The target was an immunity protein of the YezG family, from Eubacteriales.

Target sequence: MMNDKIYQLIFDAVSDFLPEEWTDLIVYLEHGEEAYSYCFYVKTHGKYIKCFDLNIPEEKLLAAFARIEKKVSTERNKLDKCWSNMTMIIDGNGNMKTDFDYTDLSRGNYHYKKAWKKKYLV

Starting nanobody, numbered sequentially along the chain: QVQLVESGGGLVQSGDSLRLSCTASGRPLSDLRMGWYRQAPGKRRELVADITTEGIPNYADSVKGRFTISRDNTKDTVYLQMNSLKPEDTAVYYCNAFLRSEATHYWGKGTQVTVSS

This is the structural model for those sequences.
Amino acid sequence: MMNDKIYQLIFDAVSDFLPEEWTDLIVYLEHGEEAYSYCFYVKTHGKYIKCFDLNIPEEKLLAAFARIEKKVSTERNKLDKCWSNMTMIIDGNGNMKTDFDYTDLSRGNYHYKKAWKKKYLV
Amino acid sequence: QVQLVESGGGLVQSGDSLRLSCTASGRPLSDLRMGWYRQAPGKRRELVADITTEGIPNYADSVKGRFTISRDNTKDTVYLQMNSLKPEDTAVYYCNAFLRSEATHYWGKGTQVTVSS
């Protein structure tokens, strides 16, 4: 089990980037051996917008993700079984849910990401 | 997938210059934000320099004025020109590519740079 403080750190790191009105936040954290892939989607006015499409300077997003990755990698490395993907879901009422996936993504993640978007960005 | 191959590392003396190269494959370099990171023994990997897809460079304070990052999209290669090298620049230098459309960082295997006094 990851330390509960990590989830607050993730939210705090991205919360400054959220539009004033939003209903759902979906955070995508993927880890591999020689790559990692972080992004989030925010639902605003009935549509999900990817973090890189929110008119945020790219360097600010990457710096925030680097801070998250540093802490998440430390906690993930302590686990007996390492997840390949973590999905953090926050609705507009502040309810939070976390899903872990252990699918081997070392040989590619295109189809995984496509299925993930279909499952979560509803 | 993006594959990165670094070259140009070596052993040099303080005050010398080296030029590192990183060749990308799997995606045109024009799709990639490229960067150089370094990791000294017992230390955390740190950003040295990066360059946007549009060619805008950014540098760590410790290397400003001494190091220059550049990109040649026709050769799918990014360069780090390292001048006035110091012993504290000794590290493994890693090439990094960030693919915005997939929000993914890719890493090379690294090239050793050793600066003797």

All structures and binding effects described here were computed, and none was measured.

## Mutant 1

Ser101Arg/Glu102Ser, in the nanobody's CDR3, came out behind the starting design in the prediction, and no reliable pose was found. Ser101 had only grazed target Lys50, but Glu102 had made a salt bridge with Lys113. Removing that acid and adding a positive charge near the target's lysines may have been a poor match. The starting design remained the reference.

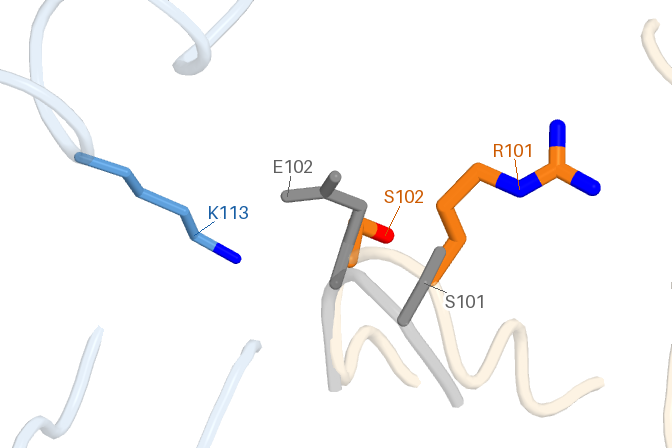
Ser101Arg/Glu102Ser near Lys113, with old side chains in gray, new ones in orange and target residues in blue. Here and below, any dashes link polar atoms that lie close in one sampled model; only those that persist from model to model count as bonds in the text.

## Mutant 2

The calculation disfavored Arg33Gly/His105Phe, which could not be placed on the target with confidence. In the reference, CDR1 Arg33 formed a salt bridge with target Glu58 and lay against Leu62, while CDR3 His105 packed on target Tyr36 and paired with its backbone. Glycine offers neither charge nor bulk, though either mutation could have been responsible.

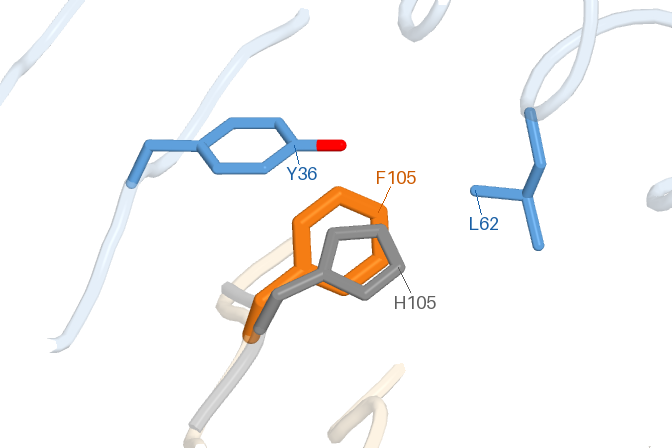
His105Phe, laid onto the reference's pose, with target Tyr36 and Leu62.

## Mutant 3

His105Val/Tyr106Trp was predicted to be strongly advantageous and became the reference. The contacts did not explain the gain: Val105 kept the backbone hydrogen bonding and packing with target Tyr36, and Trp106 rested on target Ala35 as tyrosine had. Valine's preference for extended backbones and tryptophan's broader ring could each have helped.

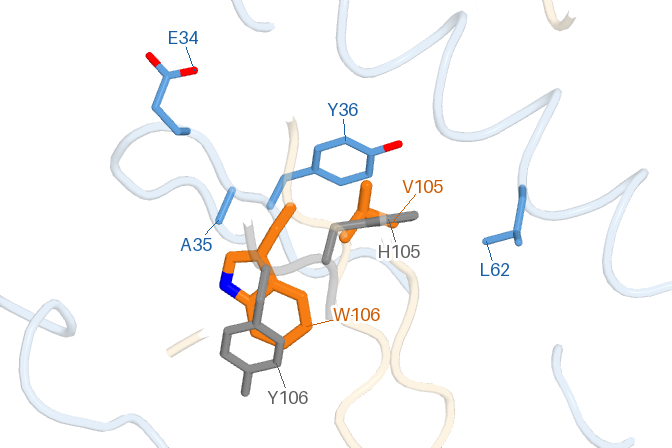
His105Val/Tyr106Trp with target Glu34, Ala35, Tyr36 and Leu62.

## Mutant 4

Arg33Pro/Phe98Met fell far behind in the prediction, leaving no dependable pose. Arg33 had been pairing with target Glu58 and Glu59, and CDR3 Phe98 had sat against target Phe52, Glu58 and Leu62. The mutant gave up both the charge and the aromatic ring facing this patch, and proline may also have strained the backbone.

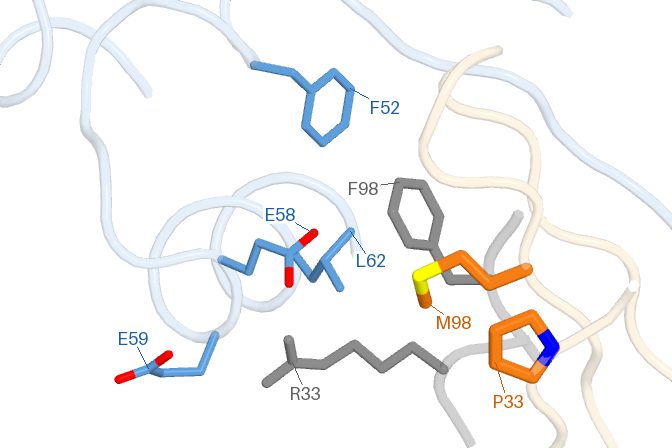
Arg33Pro/Phe98Met with target Phe52, Glu58, Glu59 and Leu62.

## Mutant 5

Ala103Leu, in CDR3, was favored by the calculation and was carried forward. Leucine kept the backbone hydrogen bond to target Ser37 and extended the packing from Phe52 to Cys39, probably filling hydrophobic space that alanine left open. Backbone pairing with target Tyr38 was lost, as were the contacts of binder Arg100 with Phe52 and Thr104 with Ser37.

The nanobody's framework also engaged further: its Tyr37 met target Ala66, and its Arg45 formed a salt bridge with Glu69, although its Arg44 approached the like-charged Arg67.

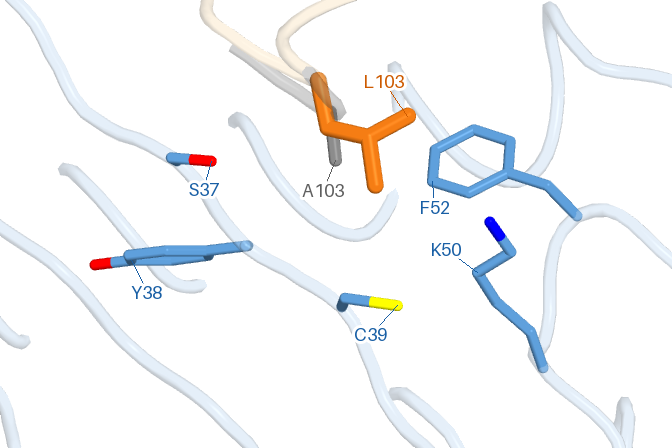
Ala103Leu with target Ser37, Tyr38, Cys39, Lys50 and Phe52.

## Mutant 6

Asp50Glu/Thr104Lys was predicted to be very damaging. CDR2 Asp50 had scarcely reached target Glu59, but the longer glutamate brought its negative charge close, and binder Arg33 stopped packing there. Lys104 gained only packing on target Ala35. Repulsion from Glu59 was a plausible cause, though it was not tested separately.

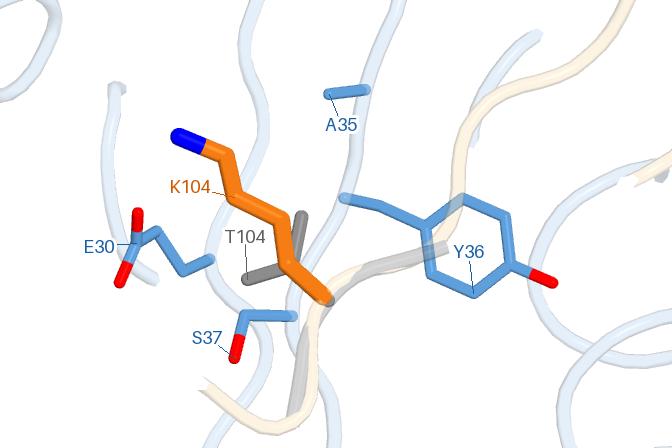
Thr104Lys with target Glu30, Ala35, Tyr36 and Ser37.

## Mutant 7

With Leu103Met/Val105Ile, the design came out well behind in the prediction. Both residues kept their contacts, with Met103 also reaching target Lys50 and Ile105 reaching target Leu62. Binder Arg100 returned to target Phe52. The contacts offered no clear reason for the drop, and touching more of the target was evidently not enough.

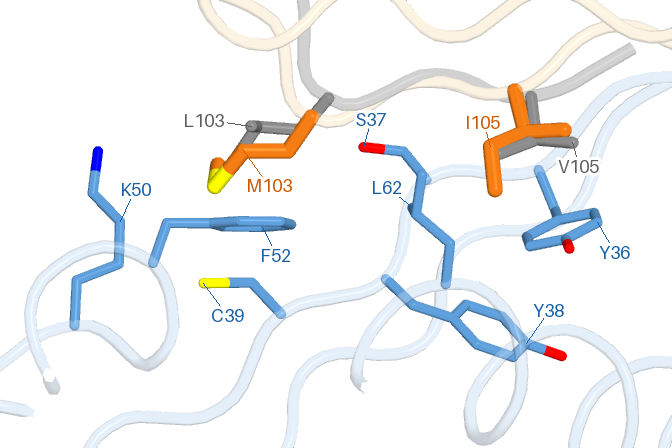
Leu103Met/Val105Ile with target Tyr36, Ser37, Tyr38, Cys39, Lys50, Phe52 and Leu62.

## Mutant 8

Asp50Tyr was disfavored by the calculation. Unlike aspartate, the tyrosine packed against target Glu59 and hydrogen-bonded to it. However, binder Arg33 lost its salt bridge to Glu59 and settled against Leu62, while binder Tyr37 left target Ala66. The ring seemed to have displaced a charge pair worth more than its own hydrogen bond.

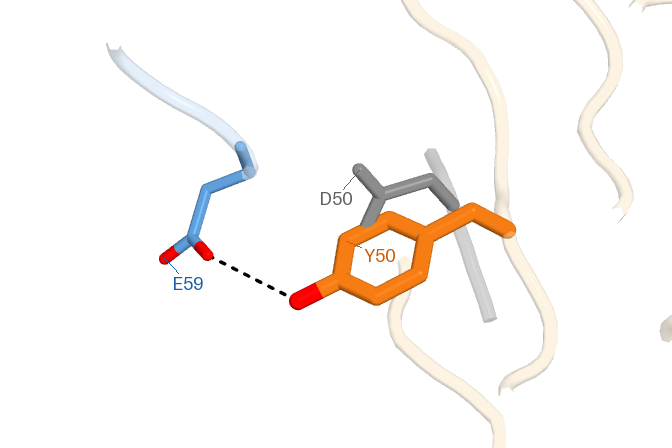
Asp50Tyr with target Glu59.

## Mutant 9

Phe98Arg was predicted to be severely damaging, and no convincing pose emerged. Arginine might in principle have paired with target Glu58, but phenylalanine had also covered Phe52 and Leu62. This single mutation suggested that the site needed a nonpolar ring more than another positive charge.

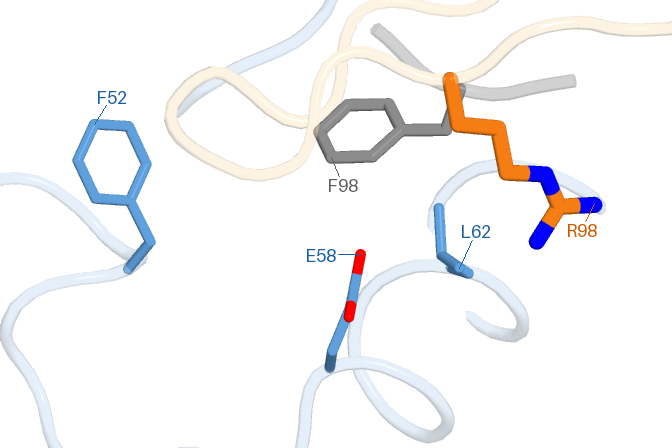
Phe98Arg with target Phe52, Glu58 and Leu62.

## Mutant 10

The calculation strongly disfavored Arg100Tyr, whose placement on the target was uncertain. CDR3 Arg100 had formed a salt bridge with target Glu58, which a neutral tyrosine cannot do. The charge pair therefore appeared important, even with binder Arg33 serving the same glutamate.

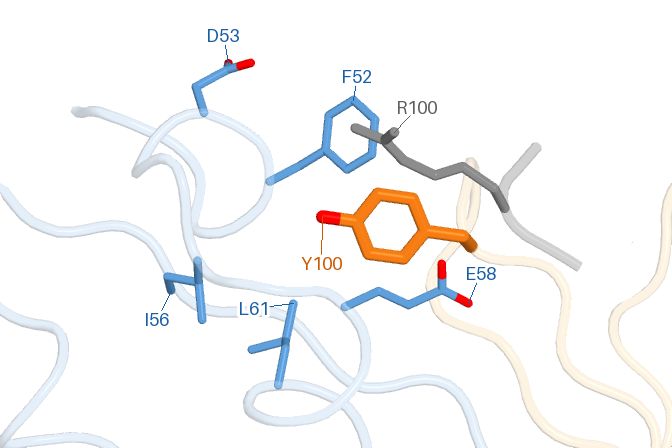
Arg100Tyr with target Phe52, Asp53, Ile56, Glu58 and Leu61.

## Mutant 11

Thr104Val was predicted to be tolerated, with essentially no change, and the reference was kept. Both side chains only brushed target Ala35, Tyr36 and Ser37. Valine has nearly the shape of threonine, so the hydroxyl was apparently contributing little by this stage.

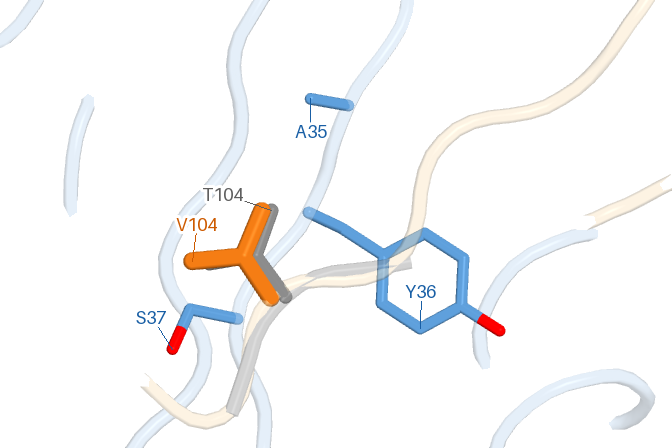
Thr104Val with target Ala35, Tyr36 and Ser37.

## Mutant 12

Arg33Tyr/Val105Phe came out far behind in the prediction. Tyr33 lay against target Glu58 and Leu62, but the salt bridges to Glu58 and Glu59 were gone, and binder Phe98 lost touch with Glu58. Phe105 kept its hold on target Tyr36 and spread onto Tyr38, Phe65 and Glu69. That wider packing either failed to offset the lost charge or itself crowded the interface.

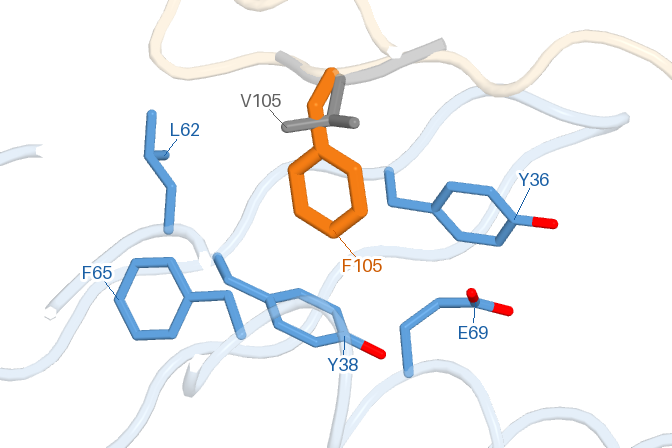
Val105Phe with target Tyr36, Tyr38, Leu62, Phe65 and Glu69.

## Mutant 13

Met34Ile/Thr104Arg came out ahead in the prediction, and both mutations entered the reference. Where threonine had made little contact, Arg104 formed a salt bridge with target Glu30 and packed on Ala35. CDR1 position 34 had no lasting contact with the target before or after. The new charge pair was the likelier source of the gain, although an indirect effect of Ile34 remained possible.

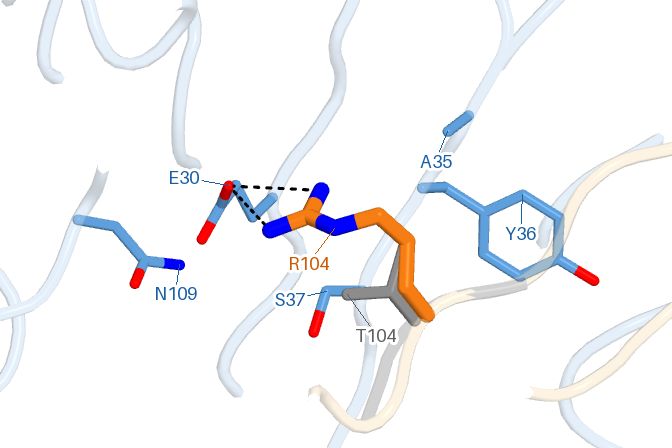
Thr104Arg with target Glu30, Ala35, Tyr36, Ser37 and Asn109.

## Mutant 14

Arg33Lys/Phe98Tyr was predicted to be highly damaging, conservative as both changes were. Lys33 kept the charge but hardly touched target Glu58 and Glu59, perhaps for want of arginine's reach and broad guanidinium group. Tyr98 gained a hydrogen bond to Glu58 but no longer packed on target Phe52. Binder Asn58 also lost contact with target Glu59.

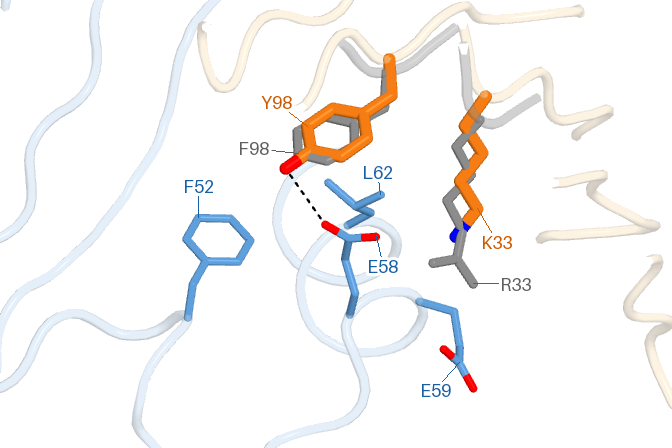
Arg33Lys/Phe98Tyr with target Phe52, Glu58, Glu59 and Leu62.

## Mutant 15

Leu103Val/Val105Met came out level in the prediction and was not adopted. Val103 still bonded through its backbone to target Ser37 and packed on Phe52, and Met105 preserved the contacts with target Tyr36. Binder Asn96 gained a hydrogen bond to Tyr36 as binder Glu102 lost its bond to Ser37. These positions seemed to accept some aliphatic alternatives, at least in this combination.

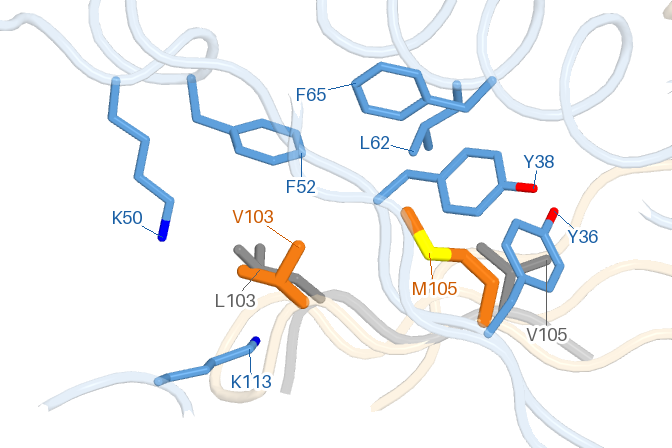
Leu103Val/Val105Met with target Tyr36, Tyr38, Lys50, Phe52, Leu62, Phe65 and Lys113.

## Mutant 16

The calculation disfavored Arg104Gln. Glutamine lost the salt bridge with target Glu30 and the packing on Ala35, and binder Glu102 lost its backbone hydrogen bond to Ser37. A new bond from binder Arg45 to the backbone of target Ala66 did not compensate. Because Ile34 was still present, this mutant showed that Arg104 mattered in its own right, probably through its charge and length.

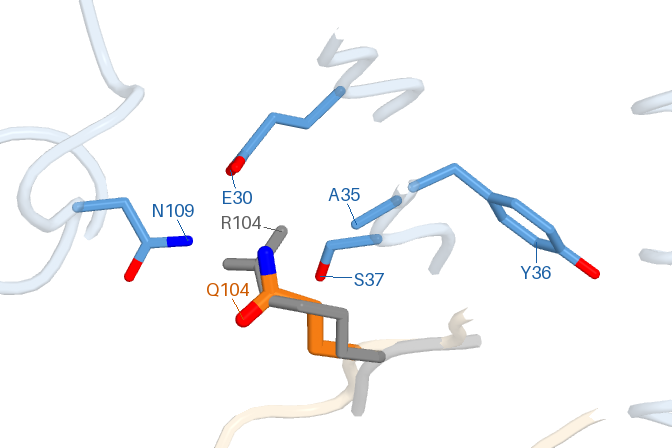
Arg104Gln with target Glu30, Ala35, Tyr36, Ser37 and Asn109.

## Mutant 17

Arg100Pro/Leu103Phe was strongly disfavored by the calculation. Pro100 made no persistent contact, so the salt bridge from this position to target Glu58 disappeared. Phe103 retained the contacts with target Ser37 and Phe52 and added Lys50. Losing Arg100 could have sufficed, as in Arg100Tyr, which left the effect of Phe103 unresolved.

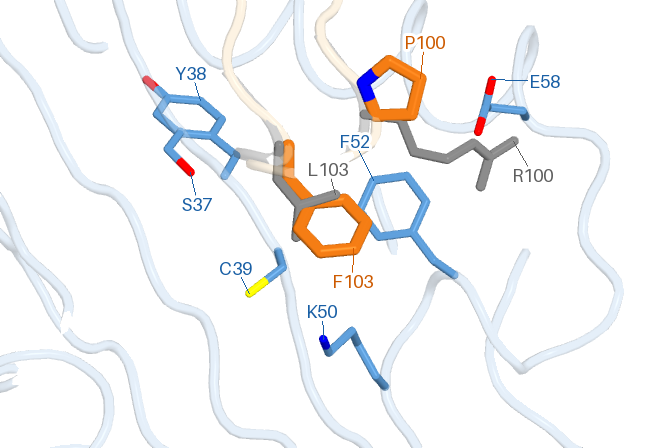
Arg100Pro/Leu103Phe with target Ser37, Tyr38, Cys39, Lys50, Phe52 and Glu58.

## Mutant 18

For Asp50Lys/Trp106Met, the prediction was heavily damaging. Lys50 did not engage target Glu59 despite its opposite charge, and Met106 only skimmed the target Ala35 that tryptophan had covered. Binder Arg33 stopped packing on Glu58 and Glu59, and binder Tyr37 left Ala66, although binder Trp107 gained backbone pairing with target Glu34. Either the missing ring or a disturbance around Arg33 could have been at fault.

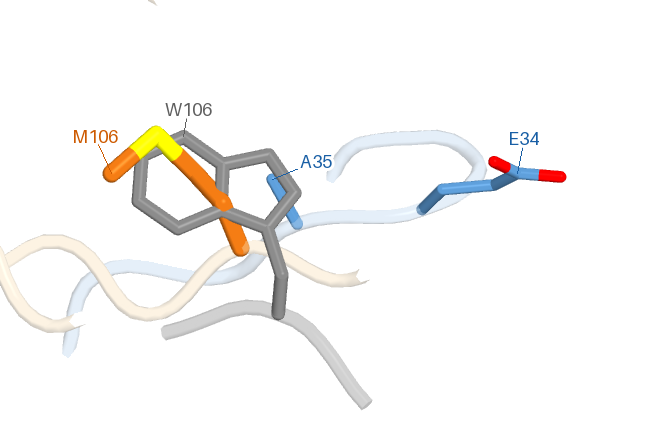
Trp106Met with target Glu34 and Ala35.

## Mutant 19

Arg33Asn finished far behind in the prediction. The short, neutral asparagine made a hydrogen bond to target Glu58 in place of arginine's packing and salt bridges with Glu58 and Glu59. Binder Asn58 also lost target Glu59, while binder Trp107 gained a hydrogen bond to Tyr36. This isolated change supported the inference that the acidic pair needed a long, positively charged partner.

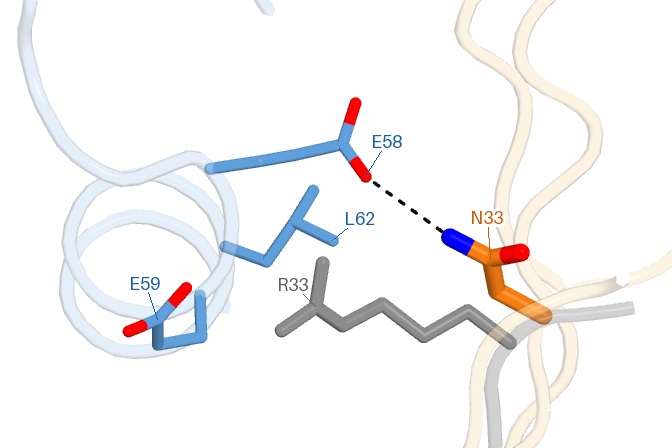
Arg33Asn with target Glu58, Glu59 and Leu62.

## Final design

The best design was mutant 13, which carried Met34Ile/Ala103Leu/Thr104Arg/His105Val/Tyr106Trp. It came out far ahead of the starting nanobody in the prediction, with a confidently modelled interface.

Final sequence: QVQLVESGGGLVQSGDSLRLSCTASGRPLSDLRIGWYRQAPGKRRELVADITTEGIPNYADSVKGRFTISRDNTKDTVYLQMNSLKPEDTAVYYCNAFLRSELRVWWGKGTQVTVSS

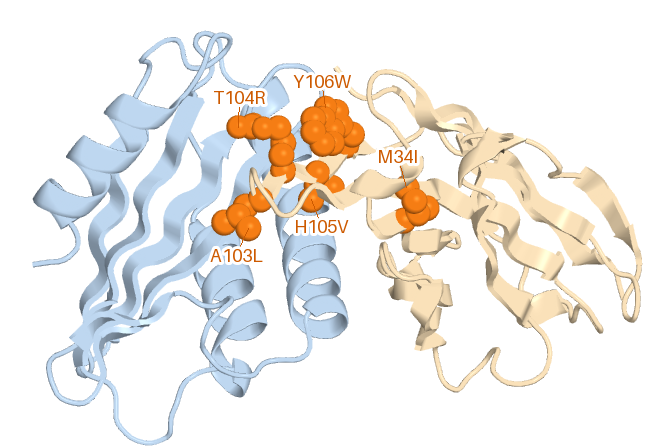
The final complex, with the target in pale blue, the binder in pale orange and the side chains that differ from the start as orange spheres.

## What the predictions favored

At the target's helical Glu58 and Glu59, the predictions favored arginine at binder positions 33 and 100, with Phe98 covering the adjacent Phe52 and Leu62. Every mutant that replaced one of these fell behind, and single mutations supported each. Binder Asp50 was best left alone: all its larger replacements accompanied setbacks and weakened Arg33's contacts with Glu59.

Along target Ala35 to Ser37, the predictions favored a CDR3 held by backbone hydrogen bonds from positions 102, 103 and 105. The preferred side chains were leucine at 103 against Phe52, arginine at 104 for Glu30, and valine at 105 on Tyr36 together with tryptophan at 106 on Ala35. Val103 with Met105 did about as well, whereas Met103 with Ile105 did much worse. Phenylalanine at 103 or 105 appeared only in losing pairs.

The binder's framework completed the modelled interface, with Tyr37, Gln39, Arg45 and Trp107 meeting the target helix from Ala63 to Lys70, though these positions were never varied. Overall, the calculations argued against trading salt bridges for neutral hydrogen bonds, against bringing an acid close to target Glu59, and against adding bulk merely to touch more of the target.